The target is a SET domain-containing protein from Nitrospira.

Target sequence: MEVKTSVIEGRGLYTKVPLRPRQKIGEYEGERISQREGRRRAKIQKWIAIVEVNNGKSIDGAEETTGFRFINHSCTPNTFMRIIGERAEFYALHPIKAGTELTLDYGDSHHNGELACTCGSRKCRKFL

Starting nanobody, numbered sequentially along its chain: EVQLVESGGGLVQAGGSLRLSCVASGITLSRYYRAWYRQPPGNERDWVATIGRRSTIYADSVKGRFTVSRDNAKNTLYLQMNSLEPEDTATYYCWDAYNDIWGQGTLVTVSS

Predicted starting complex, target first:
């Protein structure tokens, strides 16, 4: 994986290798916190890096180094996120060529749109 | 309990059409990614098409001939297959991305 300038917005996450359909790409890494604390931080982070997971928990990826906090939104994404317990995992939706920017539909989280974005920010890059 | 059940397979002549159905239970089809895959005899399972909330993407080999649609009231995903060729012969599977589950498959045989 590689973070570099995006044609979509700012920086983006790119794959260095071809990805097969349904291939696990990686996991969202970061500080494990309560859902309440995650929502509190989301109100003050300029670039929200909070991913809500199961069991009333969240992951704060503000300091993560794997690059998944840079994955950009697309209405025609090539990845999806699956919440498995207290982990958030990324998978390929279809074949992806090397050098392709990885994208996610931010509205297709495991919450099915049941958790509202709490920050209200015009620049929110929230994973739901 | 989440289940996917494919139907509509059968024998069809080249150039013909067939519509497959995938009925889902225990999940709401409209909110999650679904896909069609196929496994030709003696081969690996190949990706055919993926449908999301706002988009559908097709493998190059079926683009223009196959169409995926859904009926949310019936919780059913469809695969309309037109201009069928013998190379389309395969067992066709429905896949749910969220739960990582497969249906049992439905066999399509295209004769020349």

All structures and outcomes here are computed predictions rather than laboratory measurements.

## Positions 50 and 97

The predicted binding call for p.Thr50Met/p.Ala97Phe was a large loss. In the parent, CDR2's Thr50 hydrogen-bonded to the backbone of target Leu93, while CDR3's Ala97 sat against target Phe80 and made a backbone hydrogen bond to Arg82. The mutant could not be placed reliably. Either larger side chain may have crowded the interface.

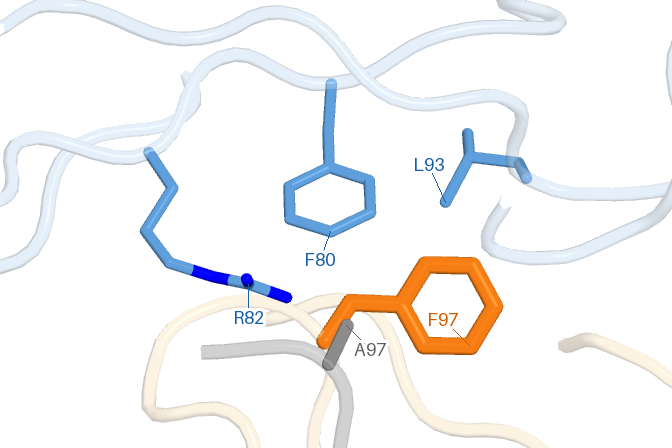
The p.Ala97Phe swap near target Phe80, Arg82 and Leu93, with the old side chain gray, the new one orange and target residues blue. These views use one predicted model apiece and draw its polar contacts as dashes; the text counts only contacts that most of the models share.

## Positions 32 and 97

After p.Tyr32Arg/p.Ala97Thr, the binder was predicted to bind far more loosely. CDR1's Tyr32 had no lasting target contact to lose, and again no dependable binding mode emerged. Space beside target Phe80 may have been too tight even for threonine, though the new arginine could also have been responsible.

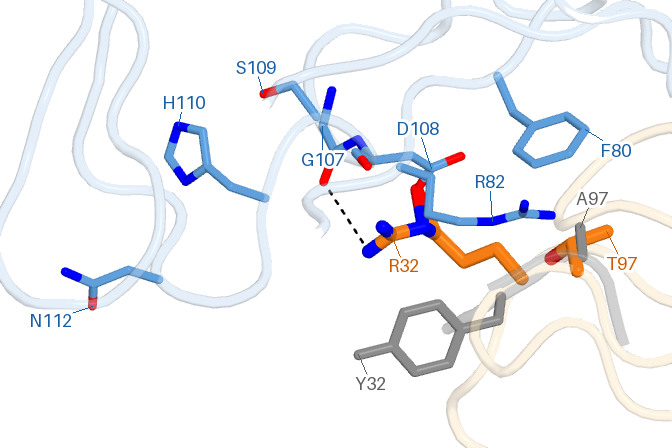
The p.Tyr32Arg/p.Ala97Thr swaps, with target Phe80, Arg82 and Asp108.

## Position 31

With p.Arg31Asn, predicted affinity improved, and this mutant became the parent. Neither side chain at this CDR1 position touched the target consistently, so any effect was probably indirect. Neighboring Tyr32 now lay against target Phe80 and Asp108 and hydrogen-bonded to the Met81 backbone, while binder Ala97 lost its bond to target Arg82.

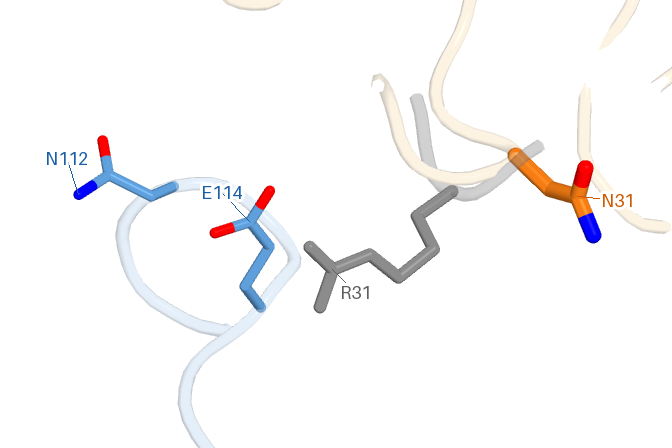
The p.Arg31Asn swap, with target Asn112 and Glu114.

## Position 57

Giving the binder p.Ile57Leu produced no real change in predicted binding. Ile57 in CDR2 had rested on target His94, whereas leucine only grazed Thr76, Pro77, Leu93 and His94. Binder Thr50 also lost its hydrogen bond to target Leu93, apparently at little cost. The parent stayed.

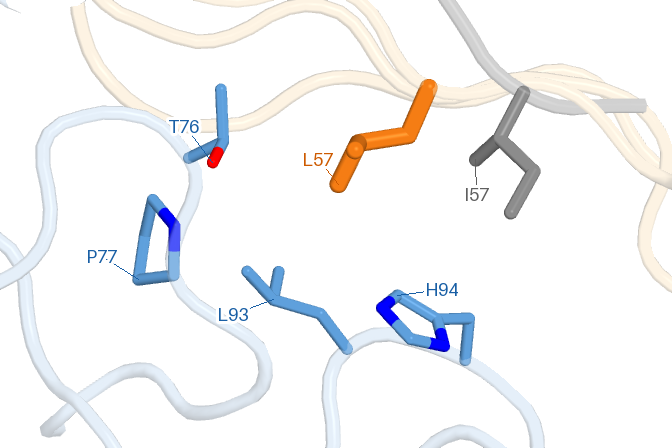
The p.Ile57Leu swap, with target Thr76, Pro77, Leu93 and His94.

## Positions 32 and 98

What p.Tyr32Asn/p.Tyr98Phe did to predicted binding was leave it about as it was, so neither swap was kept. Asn32 gave up all of Tyr32's contacts, and the binder repositioned. In CDR3, Tyr98 had touched target His111 and hydrogen-bonded to Asn112. Phe98 instead met Phe80, Asp108, Ser109 and His110, keeping the backbone bond to Arg82. One ring may have compensated for the other at target Phe80.

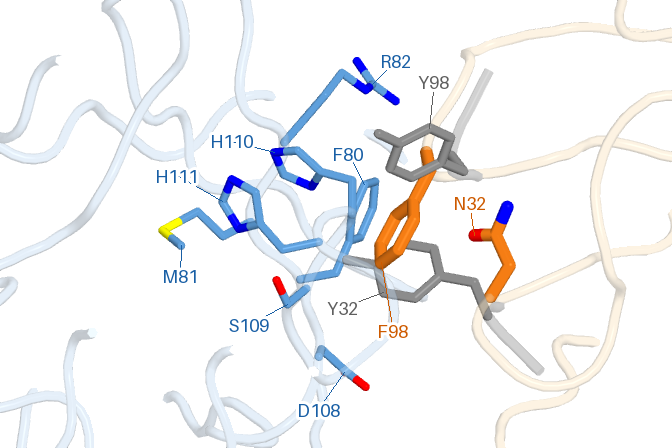
The p.Tyr32Asn/p.Tyr98Phe swaps, with target Phe80, Met81, Arg82 and Asp108.

## Positions 28 and 33

In the modelling, p.Thr28Ile/p.Tyr33Asp appeared to compromise binding severely, leaving no trustworthy complex. Both positions lie in CDR1. Thr28 had merely brushed target Glu114, but Tyr33 had covered Pro77, Phe80 and Leu93 and hydrogen-bonded to Asp108. That made Asp33 the likelier culprit, since it removed a ring and brought negative charge near a target aspartate.

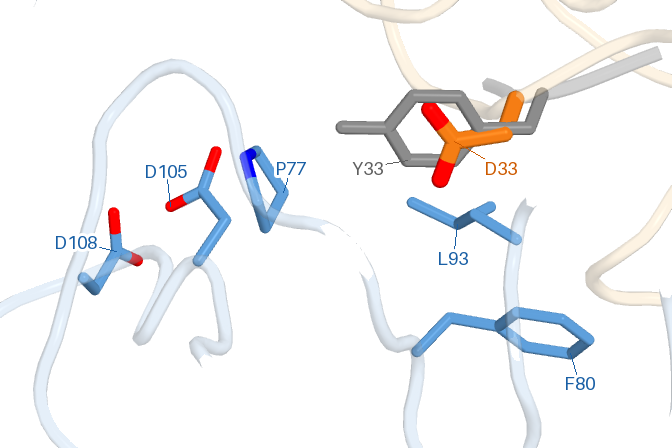
The p.Tyr33Asp swap, with target Pro77, Phe80, Leu93 and Asp108.

## Positions 53 and 55

The computed call for the CDR2 pair p.Arg53Lys/p.Ser55Asn was no change, and the parent stood. Arg53 had formed salt bridges with target Asp105 and Asp108, while lysine hardly reached Asp105. Asn55 touched target Thr76 as serine had. The binder shifted and lost its Tyr32 contacts, perhaps offset by new ones from Thr50 to target Leu93 and from Ala97 and Asp100 to target Arg82.

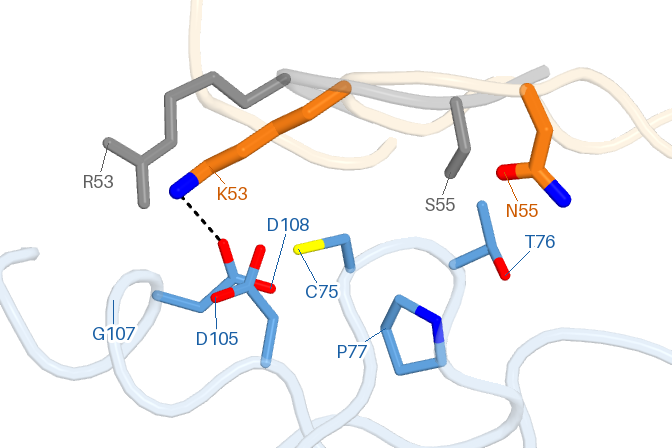
The p.Arg53Lys/p.Ser55Asn swaps, with target Thr76, Asp105 and Asp108.

## Positions 32 and 34

After p.Tyr32Gly/p.Arg34Gln, the binder was expected to bind tighter, and both CDR1 swaps were carried forward. Glycine shed Tyr32's contacts, and position 34 stayed clear of the target before and after. As the binder resettled, its Tyr98 reached target Phe80, and its Ala97 and Asp100 engaged target Arg82. A slimmer CDR1 may have let CDR3 seat better, but neither swap was tested alone.

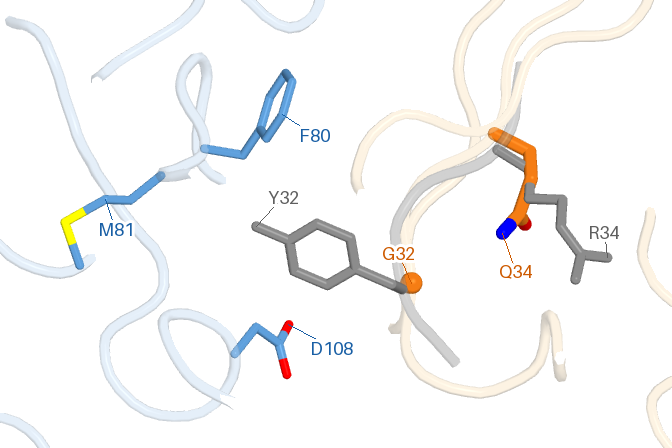
The p.Tyr32Gly/p.Arg34Gln swaps, with target Phe80, Met81 and Asp108.

## Positions 50 and 53

With p.Thr50Pro/p.Arg53Phe, predicted affinity worsened sharply. Proline lost Thr50's contact and hydrogen bond with target Leu93 and only skimmed His94. Phe53 leaned on target Asp105 but could not replace the salt bridge to Asp108. The binder moved, pulling its Tyr33 and Tyr98 off target Phe80 and breaking Ala97's bond to target Arg82. New polar contacts with target Asp105 and Arg22 evidently did not compensate.

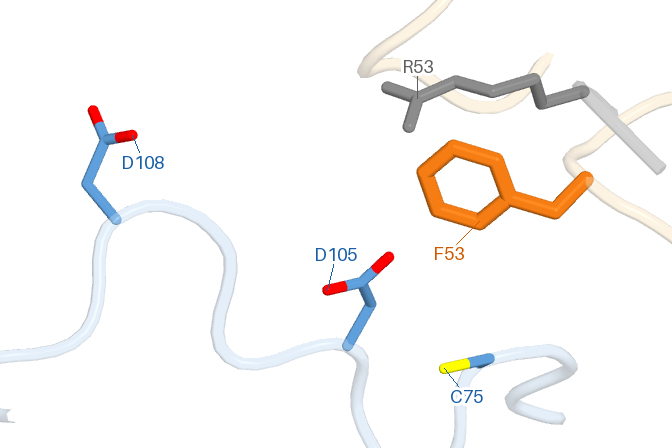
The p.Arg53Phe swap, with target Cys75, Asp105 and Asp108.

## Position 50

When the binder took on p.Thr50Asn, modelled binding was essentially unchanged, and threonine stayed. Asparagine preserved the hydrogen bond to the target's Leu93 backbone, suggesting that another small polar residue could serve here. Binder Tyr33 and Tyr98 left target Phe80, but Tyr33 found a hydrogen bond to target Asp105.

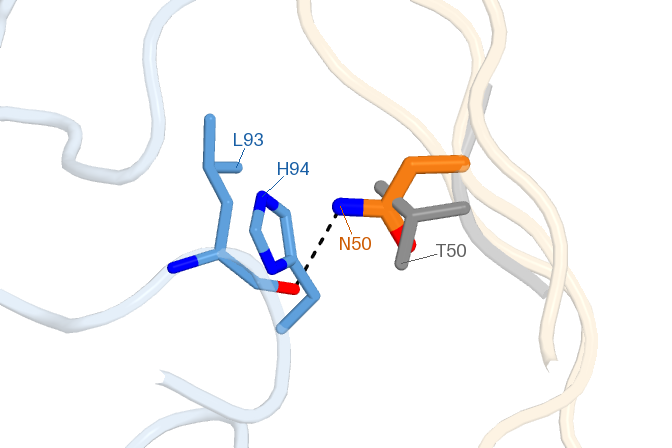
The p.Thr50Asn swap, with target Leu93 and His94.

## Positions 31 and 98

What p.Asn31Thr/p.Tyr98Phe did to predicted binding was strengthen it, making this mutant the parent. Position 31 remained marginal, trading a light touch on target Asp108 for one on Asn112. Phe98 lost Tyr98's hydrogen bond to the target's Asp108 backbone, stayed against Phe80 and Asp108, and added Leu115. A nonpolar ring plausibly suited those hydrophobic neighbors, though Thr31 may have contributed and Phe98 had brought no net gain alongside Asn32.

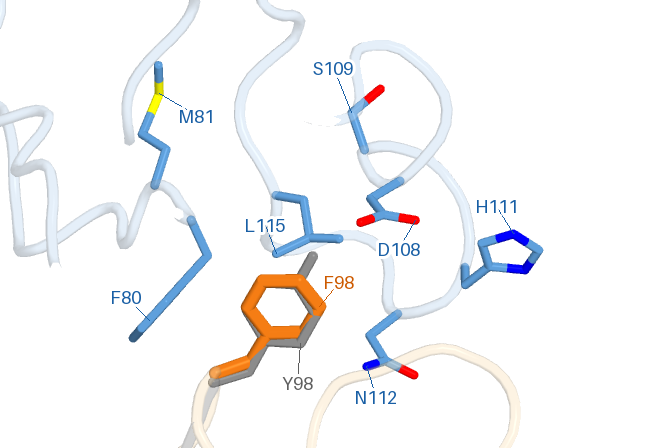
The p.Tyr98Phe swap, with target Phe80, Asp108 and Leu115.

## Position 28

According to the prediction, p.Thr28Asp appeared neutral, and it was not retained. Neither residue held a contact with the target, so the added charge probably had little to act on.

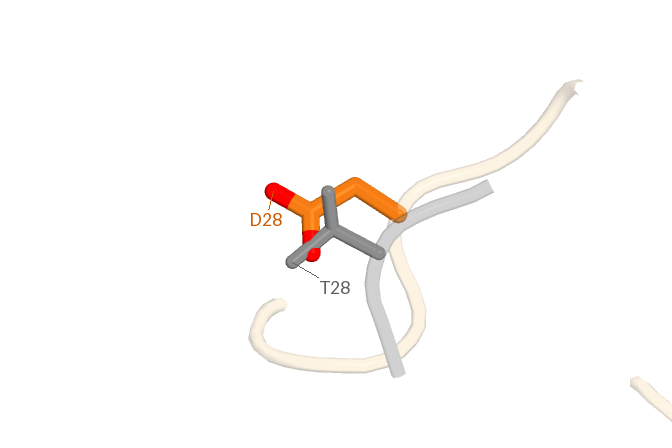
The p.Thr28Asp swap, with no target residue close enough to draw.

## Position 95

The predicted call for p.Trp95Gln was a loss. CDR3's Trp95 had spanned target Arg22 and Phe80, while glutamine scarcely met Arg22. Framework Tyr37 lost its hold on target Arg22, and binder Ala97 its bond to target Arg82. New CDR3 backbone bonds to target Arg22 and a salt bridge from binder Arg54 to target Asp105 apparently could not replace the broad aromatic surface.

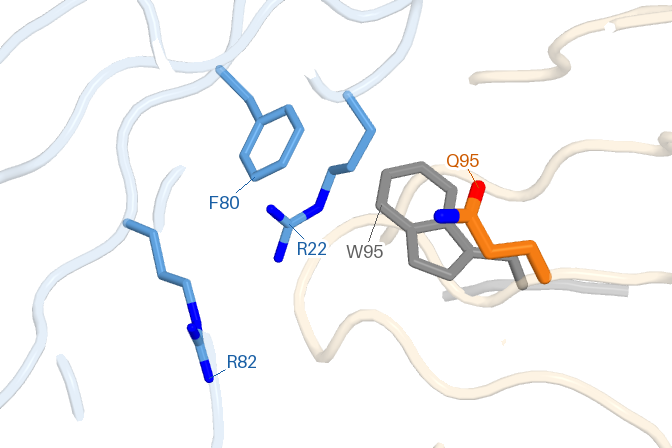
The p.Trp95Gln swap, with target Arg22, Phe80 and Arg82.

## Positions 57 and 98

After p.Ile57Ser/p.Phe98Ala, the binder was predicted to bind more loosely. Ser57 kept only a faint contact with target His94. Ala98 abandoned target Phe80, Asp108 and Leu115, just grazing Arg82, and binder Asp100 lost its salt bridge to that arginine. Both swaps removed hydrophobic surface, which probably outweighed new CDR2 contacts with target Lys123 and Arg125.

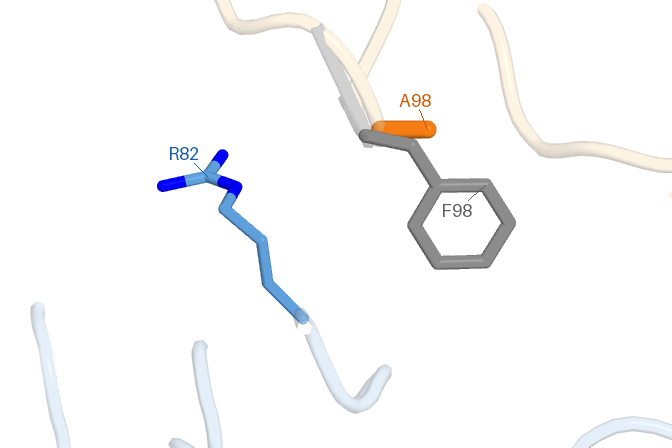
The p.Phe98Ala swap near target Arg82, with the old binder laid onto the new pose.

## Position 33

With p.Tyr33Arg, predicted affinity fell steeply, and no convincing complex formed. This single swap isolated the importance of Tyr33. Arginine could in principle pair with target Asp108, but it presumably made a poor substitute for a ring lying across Pro77, Phe80 and Leu93.

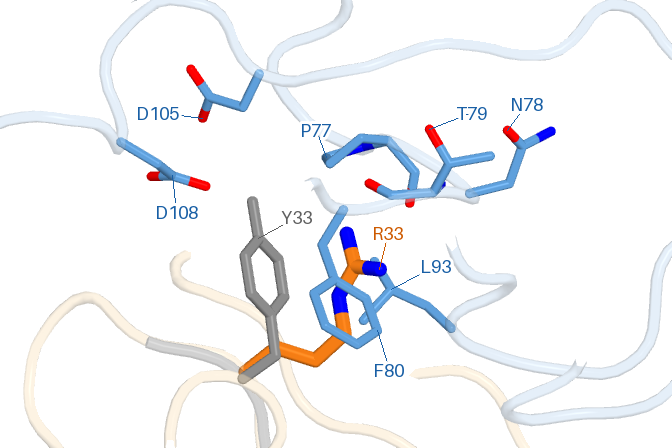
The p.Tyr33Arg variant laid onto the parent's pose, with target Pro77, Phe80, Leu93 and Asp108.

## Positions 33 and 50

Giving the binder p.Tyr33Arg/p.Thr50His resulted in a large predicted loss, with its placement again uncertain. Both replaced residues had touched target Leu93. Because Arg33 was so damaging alone, this showed only that histidine did not rescue it.

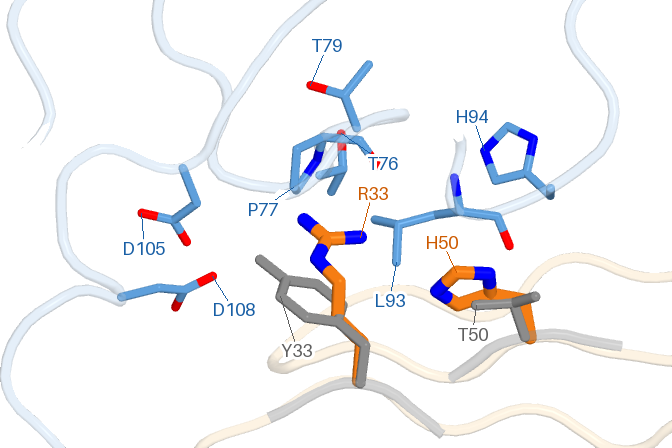
The p.Tyr33Arg/p.Thr50His variant laid onto the parent's pose, with target Pro77, Leu93, His94 and Asp108.

## Position 31 revisited

What p.Thr31Lys did to predicted binding was leave it much the same, so the parent remained. Threonine's slight contact with target Asn112 disappeared, and lysine made no lasting one. Its tolerance suggested that the earlier gain from replacing Arg31 was not simply about removing positive charge.

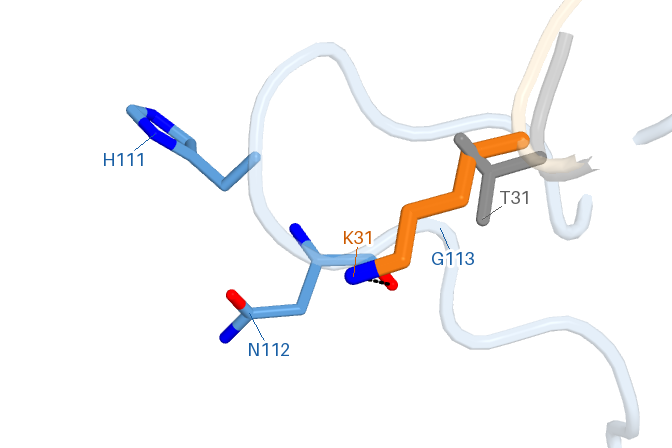
The p.Thr31Lys swap, with target His111, Asn112 and Gly113.

## The resulting design

The best design carried p.Arg31Thr/p.Tyr32Gly/p.Arg34Gln/p.Tyr98Phe relative to the start. It was predicted to bind far better, with a confidently modelled interface.

Its sequence: EVQLVESGGGLVQAGGSLRLSCVASGITLSTGYQAWYRQPPGNERDWVATIGRRSTIYADSVKGRFTVSRDNAKNTLYLQMNSLEPEDTATYYCWDAFNDIWGQGTLVTVSS

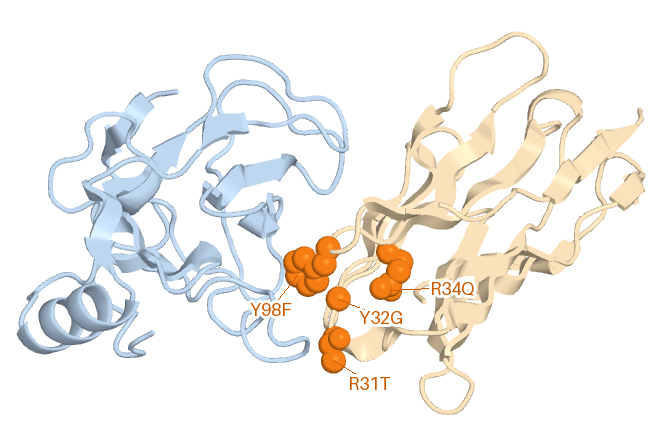
The whole final complex, with the target pale blue, the binder pale orange and side chains that differ from the start as orange spheres.

## What this target wants

The predictions favored aromatic side chains around target Phe80. Binder Tyr33 covered it along with Pro77 and Leu93 while hydrogen-bonding to Asp108, Trp95 linked it to Arg22, and Phe98 linked it to Leu115. The small Ala97 fitted against it and bonded to Arg82 through its backbone.

Around that core, they favored a small polar residue, threonine or asparagine, at binder position 50 and a branched hydrophobic one at 57. Binder Arg53 and Asp100 paired with target Asp108 and Arg82, although lysine at 53 was tolerated alongside Asn55. Framework Tyr37 and Trp102 met target Arg22, and Trp47 covered target Pro21, His94 and Pro95, but none of the three was varied. In CDR1, the predictions favored Gly32 with Gln34 and moving away from Arg31, none of which gripped the target directly.

The clearest things to avoid were replacing Tyr33 with a charged residue and trading Trp95 for a smaller polar one. Enlarging Ala97, putting methionine or proline at 50, placing phenylalanine at 53 and shrinking 57 and 98 also accompanied predicted losses, though only in paired swaps.